# A helical minibinder against an Rrf2 family regulator

The starting design was a 66-residue minibinder with three helices, and it sat with the first and third against its target, an Rrf2 family transcriptional regulator from unclassified Candidatus Rokubacteria. All structures and binding effects here were computed, not measured, and may be mistaken.

Target: MQLTREGDYAVRVMVELAGAPRAIVPGRVIQQRQAIPPAHLAKVVQALRRAGLVRTWRGAGGGVTLALAPAEITLRRVIAAVEGPLYLNRCLIGPGVCPRDRICPVYPVWRRVEALLFGELDGVTMADLAQGGCAIDQAPRPGPRLGSRGTEPVEPGRC

Starting binder: GPSPEEASLEGAAAYLLELRAEIDRAPPSDFRRLAEIFREYRRRAPGTWMALFIDVLLVKLRKRAQ

On helix 1, binder L9 formed a backbone hydrogen bond with target M1, A13 touched target L117, and L16 and R20 met target E120. On helix 3, binder W49, L52, F53, V56 and V59 covered a largely nonpolar surface, while R62 and K63 reached target D128. A script chose the mutations, making each candidate from the working design, the best one so far.

## The edge at target E120 and the binder's periphery

The binder bearing R20->Y was predicted to stick to the target less well than the starting design. Binder R20 had lain against target E120 and formed a salt bridge with it, which a neutral tyrosine cannot do. That loss may explain the result, but the candidate had no reliable pose to inspect.

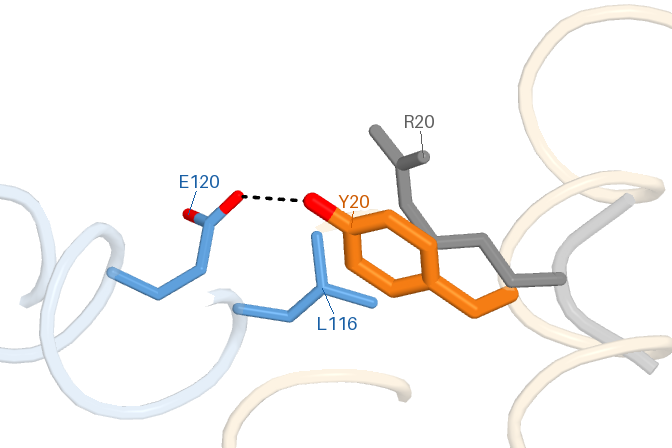
R20->Y near target L116 and E120, with the old side chain gray, the new one orange and target residues blue. Throughout, dashed lines are the polar contacts of just the one model drawn; a bond that most other predictions lack is treated as absent in the text.

Swapping in E6->D gave a stronger predicted binder, which became the working design. Neither the glutamate nor the shorter aspartate made steady target contact from this loop. The pose shifted and binder L9 lost touch with target L117, but those changes did not explain the gain.

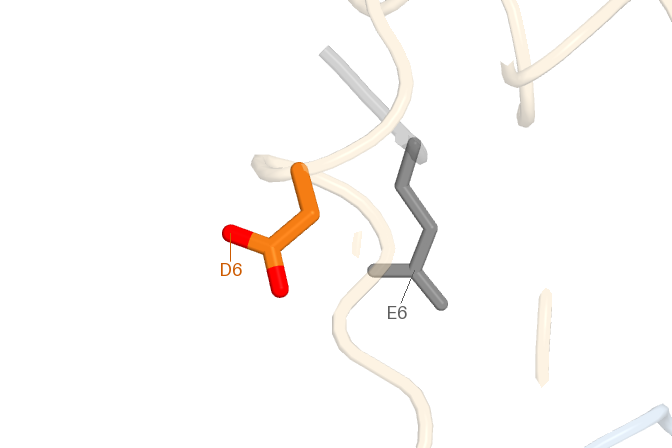
E6->D, with the old binder laid onto the new pose and no target residue close enough to draw.

Adding D30->E made no real difference to computed binding, so it was not kept. This helix 2 position stayed acidic and had no lasting target contact in either form. Elsewhere, binder W49 picked up packing against target M1, with no evident benefit.

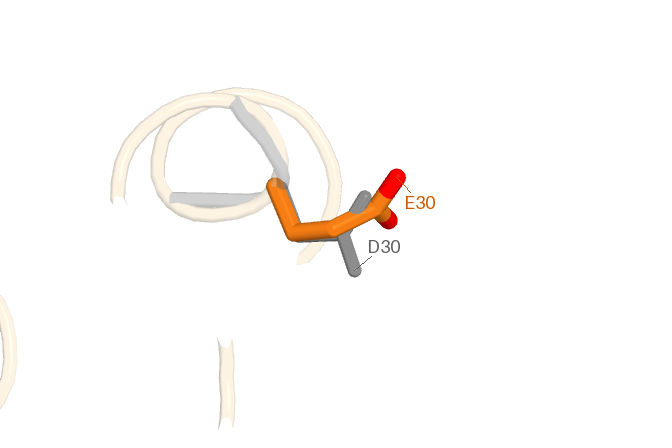
D30->E, with no target residue near enough to show.

With L19->Q, predicted affinity rose sharply, and the mutation was carried forward. Neither side chain at this helix 1 position held a steady contact, but the pose moved. Binder L52 traded target L3 for L75, binder V59 reached target L129, and binder R62 reached target G132. The polar substitution may have helped indirectly, by changing how helix 3 was seated.

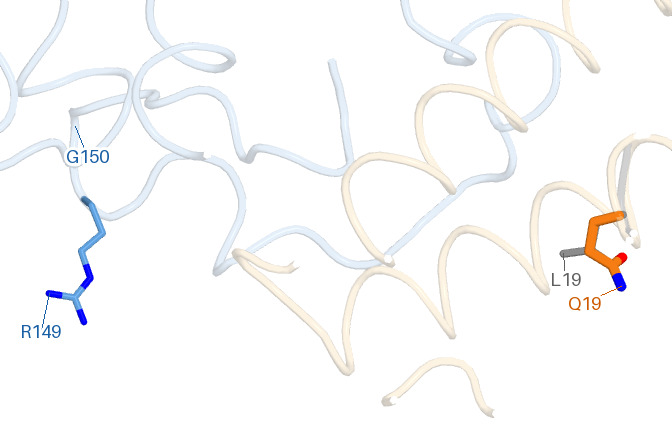
L19->Q, shown with target R149 and G150.

## Around target L116 and the N-terminus

Against the target, the L17->I variant performed on par with the working design in the predictions and was set aside. Both isomers packed against target L116 from helix 1, suggesting that this spot accepted either nonpolar shape. Binder A13 gained contact with target L88, while binder R62 lost target G132.

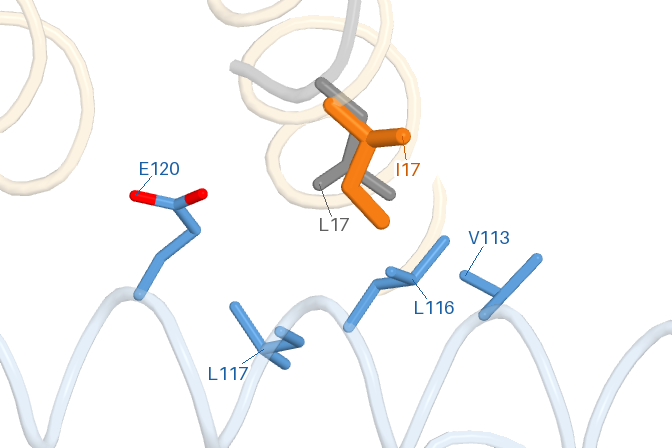
L17->I beside target V113, L116, L117 and E120.

The binder carrying W49->Y was expected to hold on about as well as the working design, which stayed in place. Tyrosine preserved the tryptophan's packing on target Q2, L3, I79 and L86, but lost both the packing and the hydrogen bond at target M1. Binder E10 bonded to that backbone instead, and other helix 3 contacts reshuffled. A smaller aromatic ring apparently covered enough of the patch.

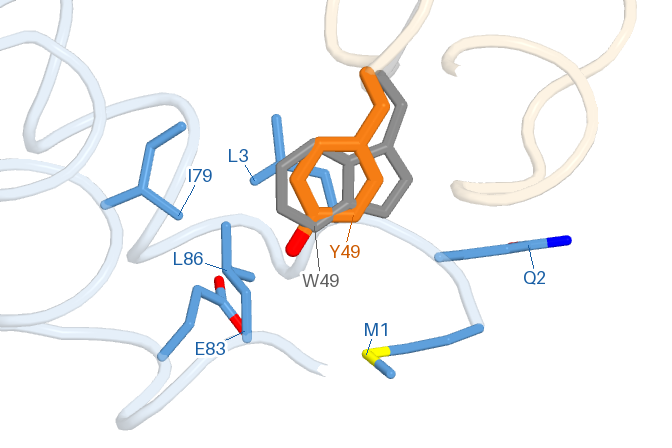
W49->Y among target M1, Q2, L3, I79, E83 and L86.

Swapping in L9->K left a much weaker predicted binder. The helix 1 leucine had packed on target M1 and L88, with a backbone hydrogen bond to M1. Lysine kept L88 but gave up M1, bonding to the backbone of target Y87 instead. Binder A7 also lost target Q2, and binder W49 lost target L86. A charged side chain probably unsettled this nonpolar corner.

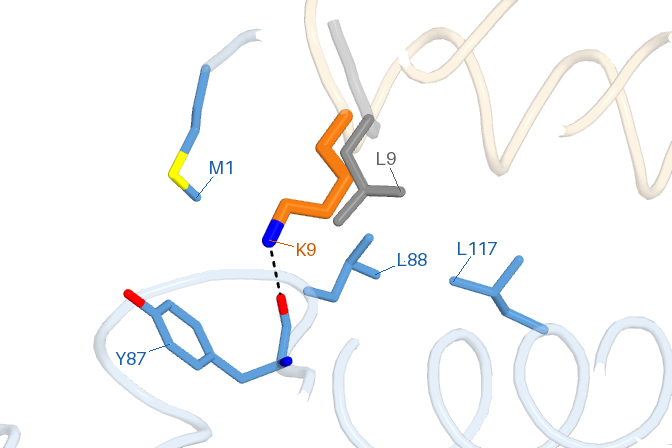
L9->K with target M1, Y87, L88 and L117.

## Along helices 1 and 3 and their surroundings

Introducing L16->H weakened modelled binding severely. Binder L16 had rested against target E120, and the histidine candidate yielded no trustworthy pose. A rigid, polar ring may have fitted poorly where leucine had been, even with an acid nearby.

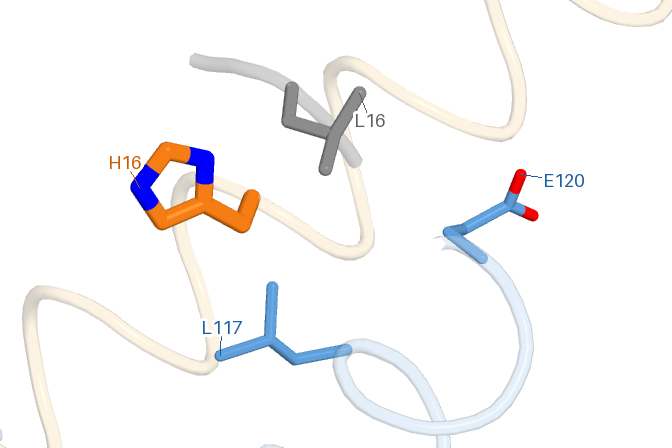
L16->H near target L117 and E120, with the variant laid onto the earlier design's pose.

For L61->F, computed affinity fell far below that of the working design. Neither residue steadily touched the target from this helix 3 position. Nevertheless, binder A7, L52 and V59 lost target Q2, L75 and L129 respectively, while binder E10 gained a bond to target M1 and L52 picked up target L3. The larger ring might have disturbed the binder's own packing, though the contacts did not establish that.

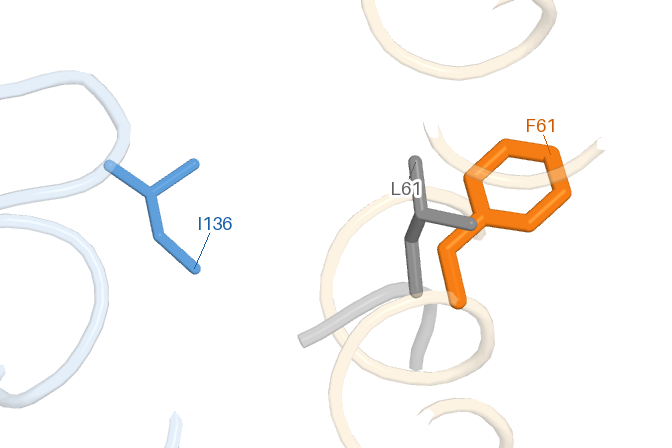
L61->F, shown with target I136.

The R42->A variant roughly matched the working design in predicted binding and was not adopted. The helix 2 arginine had no stable target contact, and alanine only grazed target A135. Binder D55 gained target I136, while binder V59 and R62 lost target L129 and G132. The long, charged side chain seemed dispensable.

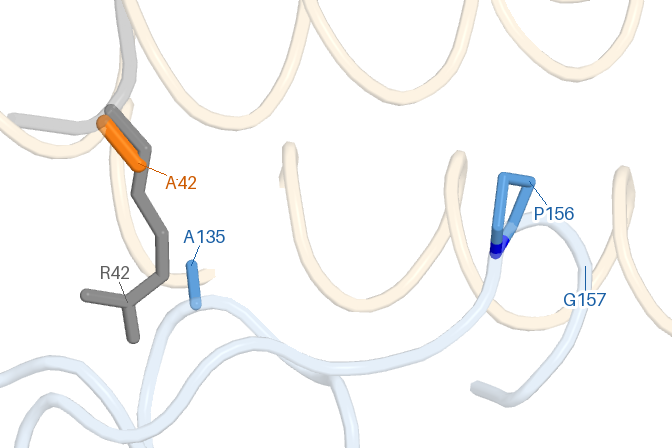
R42->A with target A135, P156 and G157.

The binder with A13->Q was predicted to stick far less well. Alanine had packed against target L117 from helix 1, and glutamine reached both L117 and L88, while binder V59 and R62 lost target L129 and G132. The extra reach did not pay, perhaps because it pushed a larger, polar group into a tight space among leucines.

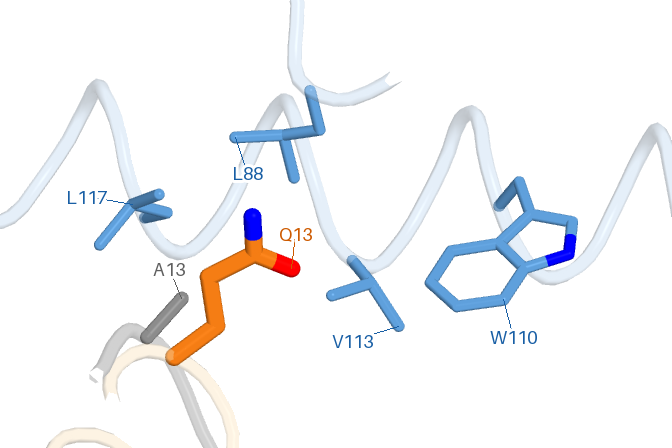
A13->Q among target L88, W110, V113 and L117.

Substituting V59->F produced a far weaker binder in the calculations. On helix 3, valine had nestled against target V124, D128 and L129. No dependable pose emerged with phenylalanine, so crowding by the ring was a plausible explanation but remained unconfirmed.

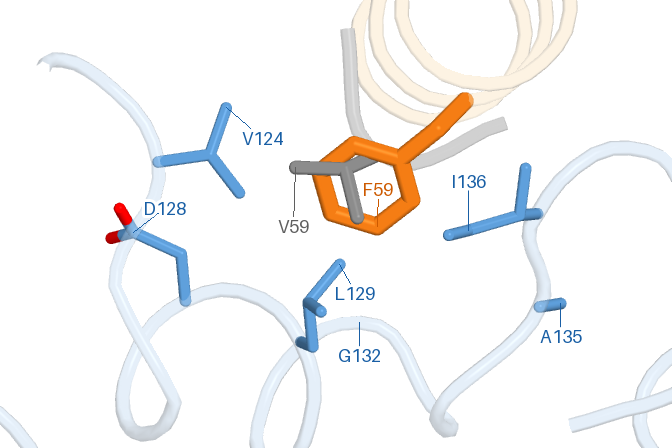
V59->F beside target V124, D128, L129, G132, A135 and I136.

Adding R20->I made predicted binding much weaker. Isoleucine still packed against target E120 but could not form arginine's salt bridge. Binder A7, V59 and R62 also lost target Q2, V124 and G132 respectively. Together with the earlier tyrosine, this suggested that the position needed its positive charge and that packing alone was insufficient.

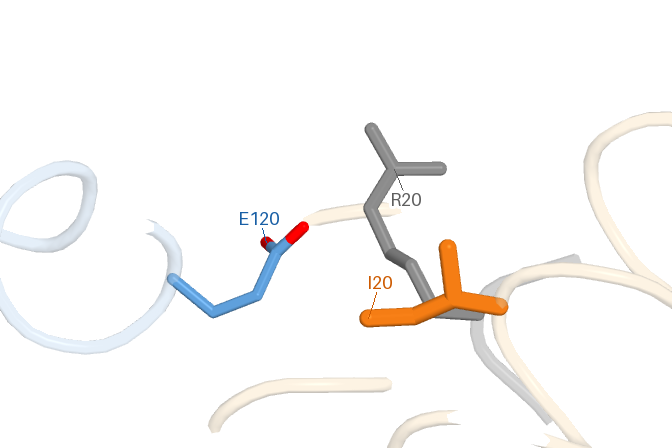
R20->I opposite target E120.

With A13->V, expected affinity dropped steeply. Alanine's methyl group had sat against target L117, whereas the valine candidate could not be placed with confidence. Since both polar glutamine and nonpolar valine fared badly here, size looked like the shared problem.

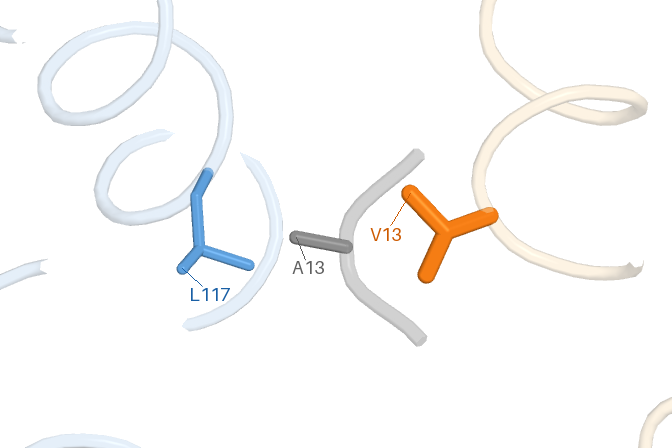
A13->V near target L117, with the variant superimposed on the earlier design's pose.

Against the target, the L52->K variant performed far worse than the working design in the predictions. Binder L52 had packed against target V11, L75 and I79 from helix 3, and the lysine version had no convincing pose. Burying a charge among those hydrocarbon side chains would probably have been costly.

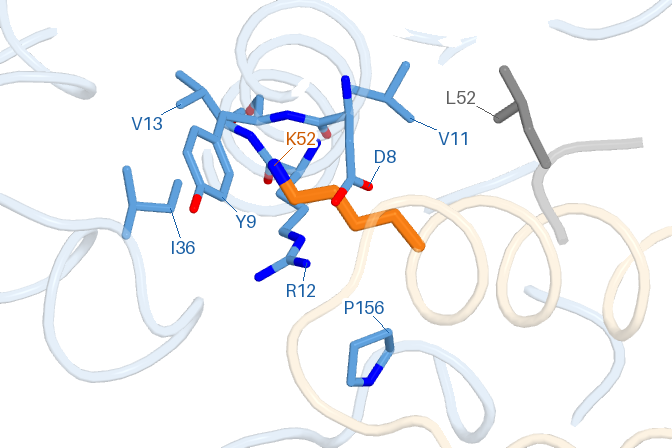
L52->K overlaid on the earlier design's pose, with nearby target residues including D8, V11 and R12.

## Helix 2 and the rim at target L88

The binder bearing Y41->R was predicted to stick better and became the new working design. Neither tyrosine nor arginine made steady target contact from this helix 2 position, and no other contacts changed. The interface therefore offered no explanation for the improvement.

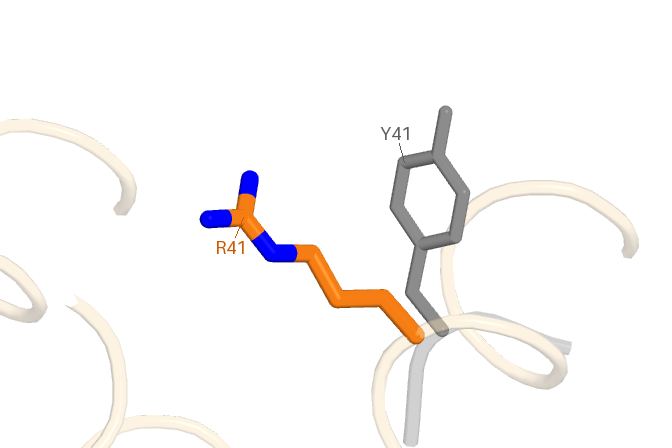
Y41->R, with no target residue close enough to appear.

Swapping in E10->A left an equally good predicted binder, so the glutamate was retained. On helix 1, binder E10 had packed against target L88, which alanine merely brushed. Neither that packing nor the negative charge appeared to contribute much.

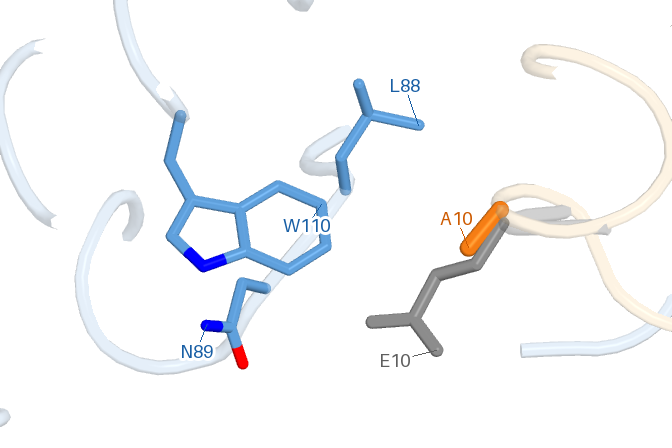
E10->A next to target L88, N89 and W110.

## The resulting interface

The best design overall carried E6->D/L19->Q/Y41->R. Its predicted binding was far better than that of the starting design, and its interface was modelled with confidence.

Final binder: GPSPEDASLEGAAAYLLEQRAEIDRAPPSDFRRLAEIFRERRRRAPGTWMALFIDVLLVKLRKRAQ

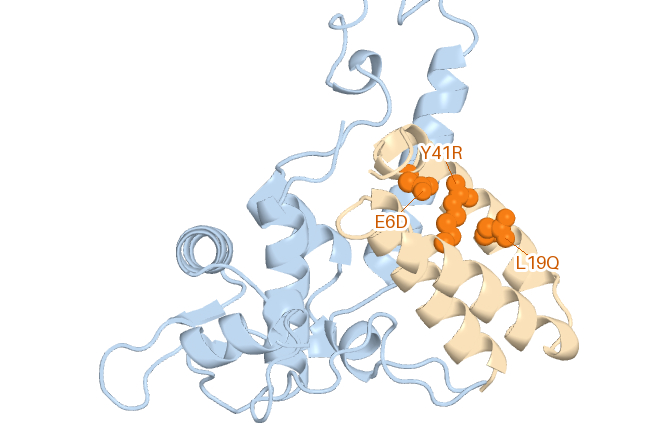
The whole final complex, with the target pale blue, the binder pale orange and the side chains that differ from the start as orange spheres.

On helix 1, the predictions favored leucine at binder position 9 against target M1 and L88, a small alanine at 13 against target L117, leucine at 16, and arginine at 20 to pair with target E120. Position 17 accepted leucine or isoleucine, and position 10 tolerated alanine.

On helix 3, they favored an aromatic residue at binder position 49 over target L3, I79 and L86, leucine at 52 against target V11, L75 and I79, and a compact valine at 59 beside target V124 and L129. Binder F53 and V56 extended the nonpolar face, and R62 and K63 engaged target D128, but these were never varied.

All the retained mutations lay at positions without steady target contact, so the computed gains were probably indirect. Such positions were not automatically safe, as L61->F showed. Overall, the predictions favored preserving the close-fitting nonpolar face and its salt bridge to target E120, while avoiding lysine at binder positions 9 and 52, histidine at 16, extra bulk at 13, 59 and 61, and loss of the charge at 20.